Reshaping a nanobody against a bacterial DUF2442 protein

The starting design is a nanobody (VHH) that sits against the beta strands of a DUF2442 domain-containing protein from bacteria, reaching them with all three CDR loops and part of its framework. Every structure and every effect on binding described here comes from computation, not measurement.

Target: MRTHKVLNITNTKLLDGYRIALSFDDGHQQIVDFTPFLSSSHHPCVRAYLDPSLFAQFDLRHGELVWGDFDLCFPIMDLYNNTLLHDGERLAVA

Starting nanobody: QVQLQESGGGLVQAGGSLRLSCAVSGSISNIFSLDWYRQAPGKQRELVASLLLGGLTYYADSVKGRFTITRDNAKNTVYLQMNSLKPEDTAVYYCHAEVPRGRYSYEKDDYWGQGTQVTVSS

Structure prediction before any mutation:
């Protein structure tokens, strides 16, 4: 890769359930459904975000989607592609 | 500072169609999303469709494939085309806009229209 653009999230919109629409600074937009990730986790700190009021308290910090003080965050390309769950892989690590 | 006015509601037979309109005025340059919500008696208000700046659309599962949200930028009007209507679609439909309070901020101002009644008879 001869050049690499740093991607940033420029806007967010909470939809219904655990879905968030994201706008990226390259003009890409994605809808990410967090339900499969949240509901399949065995970690209590991740499962806490199944509380809708806690899930709604996400923030956009320096172009990144975060909850808490980076207690829950995701690689930006996984958000960009809506690929939070891979076959046999775990994606989000605090 | 954003004003929204819905029209086009009414009574329609099941299987019929309606087109709702939402005239948008005021400080419209900062609108991030234009949405339709609905509220049936005894139920919570629910999202029906969203149209984001940049053209992304979202539809609730209950209406996907039957409803279409569009915008006419020249008339500053958002439409909801509702096809194959069912009695379960009976509700007051609200136009809604989100305006971010700043760049990279999750805080937003919400603006609502007065609502328009849609009644679908069987």
């Amino acid at each position: 890769m001869r050049t690499h653009k740093v991607l940033n999230i420029t806007n967010t919109k909470l939809l219904d359930g655990y879905r968030i629409a994201l706008s990226f600074d390259d003009g890409h937009q994605q809808i990410v459904d967090f339900t499969p990730f949240l509901s399949s986790s065995h970690h209590p700190c991740v499962r806490a975000y199944l509380d809708p009021s806690l899930f709604a308290q996400f923030d956009l910090r320096h172009g990144e989607l975060v909850w808490g003080d980076f207690d829950l965050c995701f690689p930006i390309m996984d958000l960009y592609n809506n690929t939070l769950l891979h076959d046999g892989e775990r994606l989000a690590v605090a | 500072q954003v004003q929204l006015q819905e029209s086009g509601g009414g009574l329609v037979q099941a299987g019929g169609s309606l087109r709702l309109s939402c005239a948008v005025s005021g400080s419209i340059s900062n609108i991030f999303s234009l949405d339709w919500y609905r509220q049936a008696p005894g139920k919570q208000r629910e999202l029906v469709a969203s149209l984001l700046l940049g053209g992304l659309t979202y539809y609730a599962d209950s209406v996907k494939g039957r409803f279409t949200i569009t915008r006419d930028n020249a008339k500053n009007t958002v439409y909801l085309q509702m096809n194959s209507l069912k009695p379960e679609d009976t509700a007051v439909y609200y136009c809604h806009a989100e305006v971010p309070r700043g760049r990279y901020s999750y805080e937003k101002d919400d603006y609502w229209g007065q609502g328009t009644q849609v009644t679908v008879s069987s």

Residues are numbered sequentially along each chain, not by an antibody scheme. The nanobody's S33, D35 and E98 surround target K13, the two acids forming salt bridges with it. Framework L47 rests against target L15, and framework D61 pairs with target R19. CDR2 covers target Q29 and I31, while CDR3 extends toward target T10 and D59. Each mutant is compared with the baseline, the best design so far, and every mutation is in the nanobody.

What does G55S do in CDR2? Prediction: binding is weaker. The glycine grazes target Q29, whereas serine keeps no lasting contact. The loop may need a backbone shape that glycine adopts more easily.

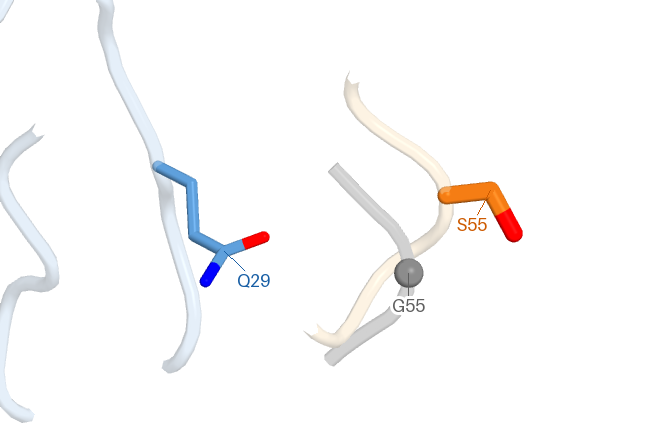
G55S near target Q29, with the old side chain in gray, the new one in orange and target residues in blue. Only one of the repeated predictions is pictured each time, with dashes for its possible hydrogen bonds; some don't hold up in repeat predictions, and the text doesn't count them.

How does P100Q in CDR3 fare? Prediction: binding is essentially unchanged. Glutamine, like proline, only brushes target N11, making no hydrogen bond with its amide. Nanobody Y106 also loses its contact with target D59. The baseline stays.

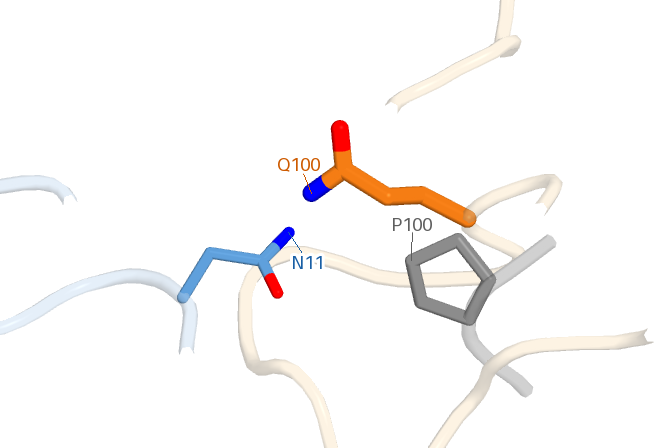
P100Q beside target N11.

What follows from pairing F32S in CDR1 with L56Q in CDR2? Prediction: the mutant binds about as tightly as the baseline. F32 lies against target N11 and S23, but the small serine just skims N11. Glutamine keeps the leucine's contact with target I31 and gives up Q29. The pose shifts, which may offset these losses, and neither mutation is kept.

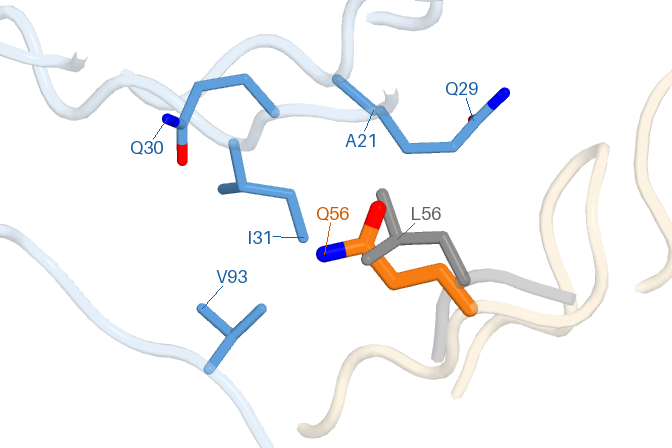
L56Q with target A21, Q29, Q30 and I31.

What about S33E in CDR1 together with L52I in CDR2? Prediction: binding is far weaker. S33 hydrogen-bonds to target K13, and L52 lightly touches target K13, A21 and Q29. The mutant cannot be placed reliably, so its contacts are unknown. Another acid beside D35 and E98 might crowd the lysine's site, but the branching of isoleucine could also be responsible.

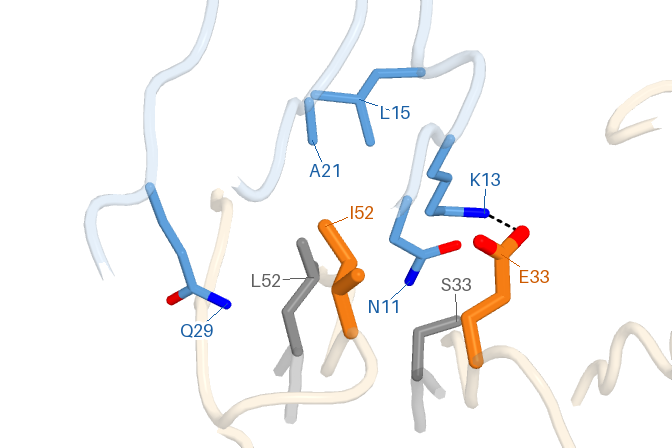
S33E and L52I around target N11, K13, L15, A21 and Q29.

Does combining L56M with Y104F in CDR3 change anything? Prediction: binding stays about level. Methionine adds target Q30 to the leucine's contacts with Q29 and I31, and phenylalanine lies against target T10 as tyrosine does. The wider contact brings no net gain, and the baseline stands.

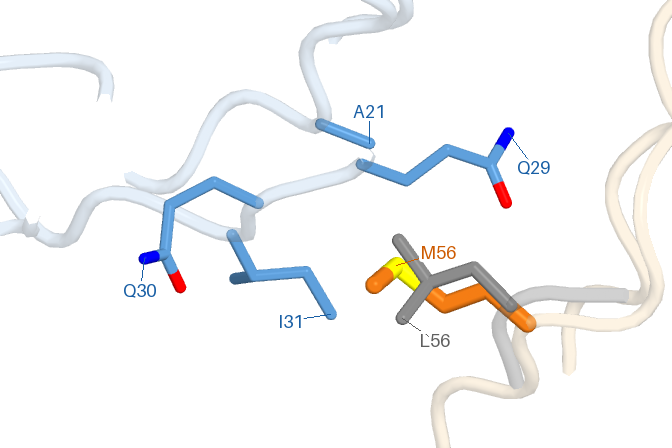
L56M with target A21, Q29, Q30 and I31.

And Y104F alone? Prediction: binding is stronger. Without its hydroxyl, the ring leaves target T10 and settles against target D59, perhaps because a less polar ring fits there more easily. The comparison also suggests that L56M cancels this benefit in the previous mutant. Y104F enters the baseline.

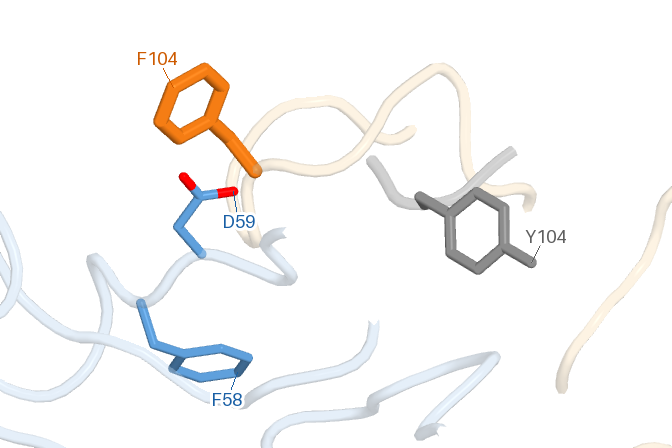
Y104F near target F58 and D59, with the old binder laid onto the new pose.

What happens with F32W and, in CDR2, L53Y? Prediction: the mutant binds more weakly. In this baseline F32 touches target N11 and K13, while tryptophan touches N11 and S23. Tyrosine loses the backbone hydrogen bond that L53 makes to target Q29, although nanobody L52 gains contact with target A21. The lost bond is a plausible cause, but either larger ring could contribute.

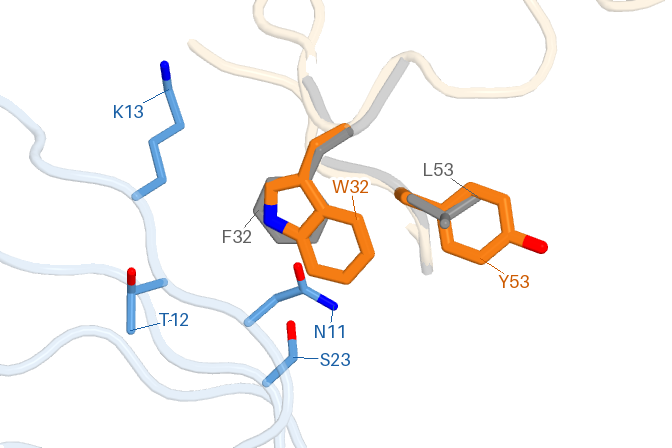
F32W and L53Y with target N11, T12, K13 and S23.

How does L52Y combine with R103L in CDR3? Prediction: binding is much weaker, and no dependable pose emerges. In the baseline, R103 forms a salt bridge with target D59 and a backbone hydrogen bond with target L60, despite the like charge of target R61 nearby. Leucine cannot supply that salt bridge, and tyrosine may be too bulky where L52 skims target K13, A21 and Q29. The two effects cannot be separated.

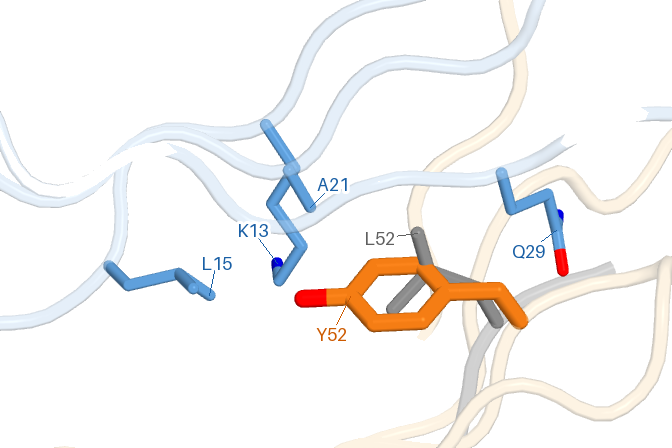
L52Y among target K13, L15, A21 and Q29.

What comes of P100N and Y106H, both in CDR3? Prediction: this mutant binds more tightly. Asparagine hydrogen-bonds to target N11, which proline only grazes. Histidine lightly touches target D59 and L60, where tyrosine has no lasting contact in this baseline. The shorter amide may suit N11 better than glutamine does, though neither mutation is tested alone. Both are carried forward.

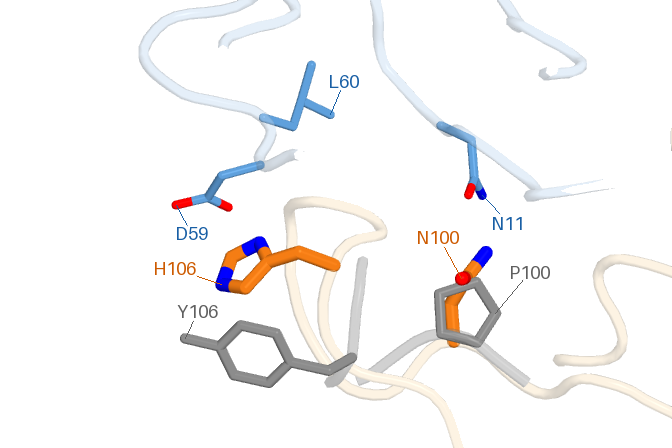
P100N and Y106H with target N11, D59 and L60, the old binder laid onto the new pose.

What is the effect of F32L with Y58F in CDR2? Prediction: binding is stronger. Leucine only brushes target N11, giving up the phenylalanine's contact with K13. At nanobody position 58, the ring still covers target L15, D16, R19 and I31 but no longer hydrogen-bonds to D16 and R19. The bond from nanobody N100 to target N11 also disappears. These losses do not explain the gain, though burying a hydroxyl can cost as much as its bonds repay. Both mutations join the baseline.

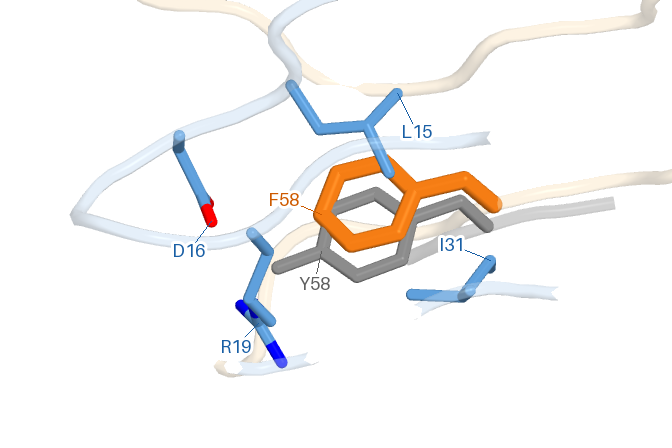
Y58F against target L15, D16, R19 and I31.

What if L56M is paired with F58Y? Prediction: binding is weaker. Tyrosine restores the hydrogen bonds to target D16 and R19. Methionine again adds target Q30, keeping the contacts with Q29 and I31 and the backbone hydrogen bond that L56 now makes to Q29. More contacts need not mean a better fit, and since methionine is already suspect, tyrosine cannot be singled out.

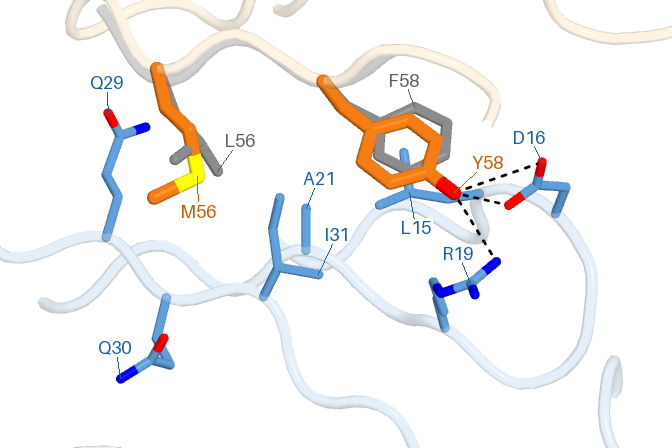
L56M and F58Y with target L15, D16, R19, Q29, Q30 and I31.

How does the design respond to L53R with E98Y in CDR3? Prediction: it binds far more weakly. Tyrosine still touches target K13 and hydrogen-bonds to the backbone of target T12, but the glutamate's salt bridge is gone. Nanobody K108 loses its hydrogen bonds to target N11 and T12, and arginine loses the L53 backbone bond to target Q29. New contacts from nanobody L32 and L52 apparently cannot replace this polar network.

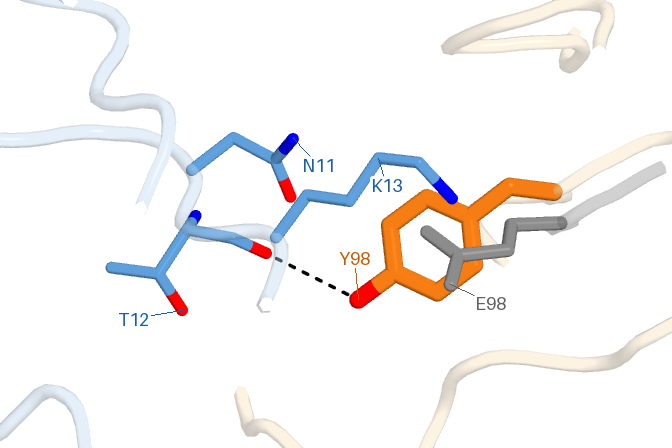
E98Y with target N11, T12 and K13.

What do G55L and E98F do together? Prediction: binding is much weaker, with no trustworthy pose. In this baseline the G55 backbone hydrogen-bonds to target Q29, and leucine may distort that loop. Phenylalanine cannot balance the charge of target K13 as E98 does. Either change could account for the result.

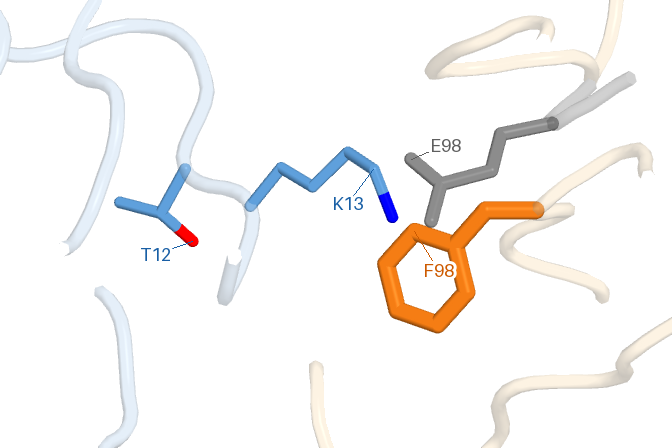
E98F beside target T12 and K13.

Where does L52F with H106Y lead? Prediction: to far weaker binding. Phenylalanine extends the leucine's contact with target K13 to L15 and A21, while tyrosine meets target L60 just as histidine does. Nanobody L53 loses its backbone bond to target Q29, which suggests, without proving, that the ring at position 52 displaces CDR2.

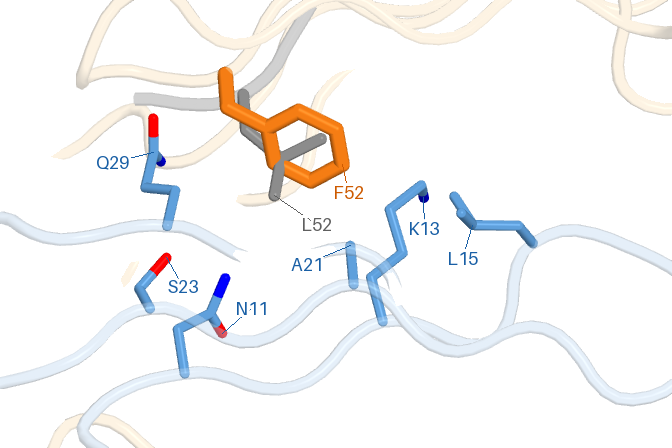
L52F among target N11, K13, L15, A21, S23 and Q29.

What does G54V do in CDR2? Prediction: the mutant binds much more weakly. Valine presses against target Q29, which glycine only grazes, and nanobody L52 gains contact with target A21. However, nanobody L53 and L56 both lose their backbone hydrogen bonds to Q29. A branched side chain probably forces the loop out of the shape those bonds require.

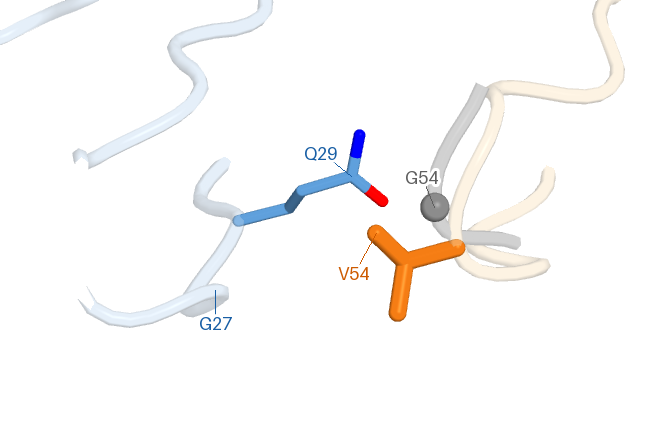
G54V near target G27 and Q29.

How about S105I in CDR3? Prediction: binding is much the same. Serine has no lasting contact, and isoleucine reaches target T10. This spot seems to tolerate a greasy side chain without rewarding it, so serine stays.

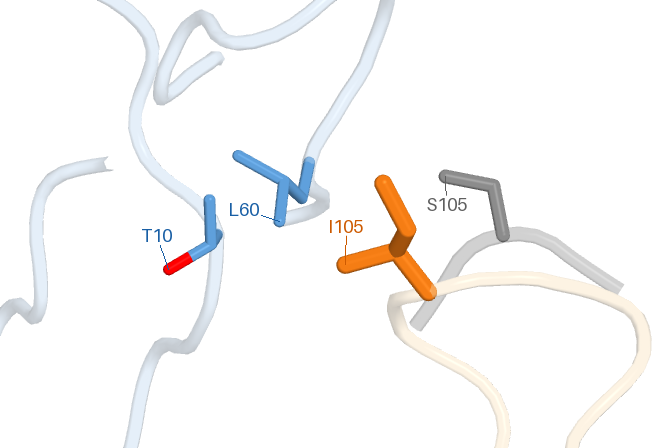
S105I with target T10 and L60, the old binder laid onto the new pose.

What results from L56R? Prediction: binding is far weaker. Arginine still lies along target Q29 and I31 and hydrogen-bonds to the Q29 backbone, but the backbone bonds from nanobody positions 53 and 56 to Q29 are lost. Nanobody L52 gains contact with target A21 and Q29. A long, charged side chain probably sits poorly beside the hydrophobic I31 and unsettles the loop.

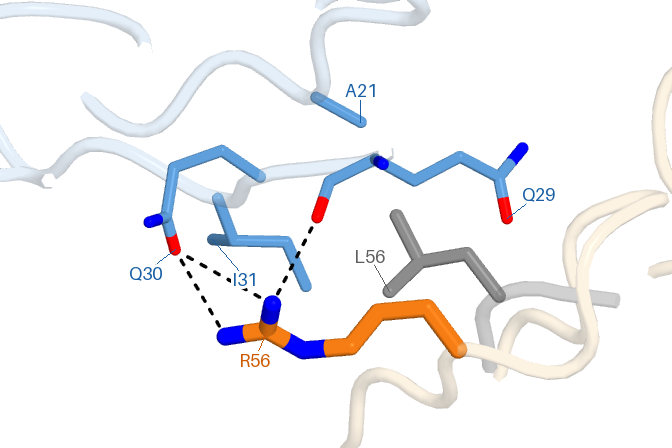
L56R with target A21, Q29, Q30 and I31.

The best design overall carries F32L, Y58F, P100N, Y104F and Y106H. It is predicted to bind far more tightly than the start, with a confidently modelled interface.

Final nanobody: QVQLQESGGGLVQAGGSLRLSCAVSGSISNILSLDWYRQAPGKQRELVASLLLGGLTFYADSVKGRFTITRDNAKNTVYLQMNSLKPEDTAVYYCHAEVNRGRFSHEKDDYWGQGTQVTVSS

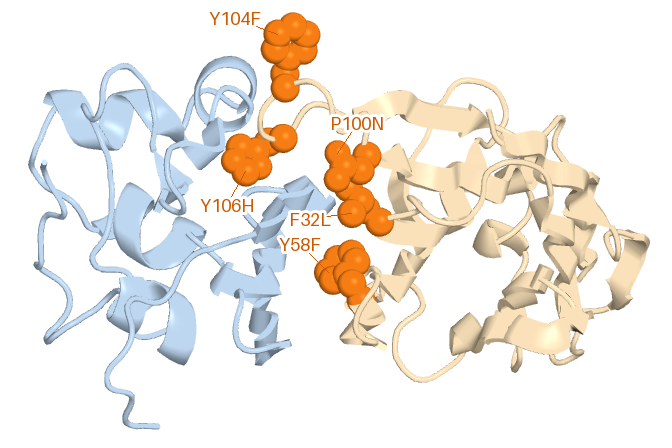
The final complex, target in pale blue and nanobody in pale orange, with side chains that differ from the start as orange spheres.

The predictions favor a binder that holds target K13 and Q29. Around K13, that means a small polar S33 and acidic D35 and E98, with nanobody K108 hydrogen-bonding to neighboring target N11 and T12. Target Q29 is held by the CDR2 backbone, best served here by glycines at 54 and 55 and leucines at 52, 53 and 56. The target patch of L15, D16, R19 and I31 takes an aromatic ring at nanobody position 58, phenylalanine in the best design, supported by L47 and the salt bridge from D61. In CDR3, phenylalanine is favored over tyrosine at 104, and H106 rests against target L60. L32, F58, N100 and H106 arrive in pairs, so their individual value is uncertain.

The predictions argue against side chains on the CDR2 glycines and against arginine at 56. Less directly, because the evidence comes from double mutants, they disfavor rings at 52 and 53, removing the charge at 98 or 103, and adding an acid at 33. Above all, they disfavor extra side-chain contact gained at the expense of the backbone hydrogen bonds to target Q29.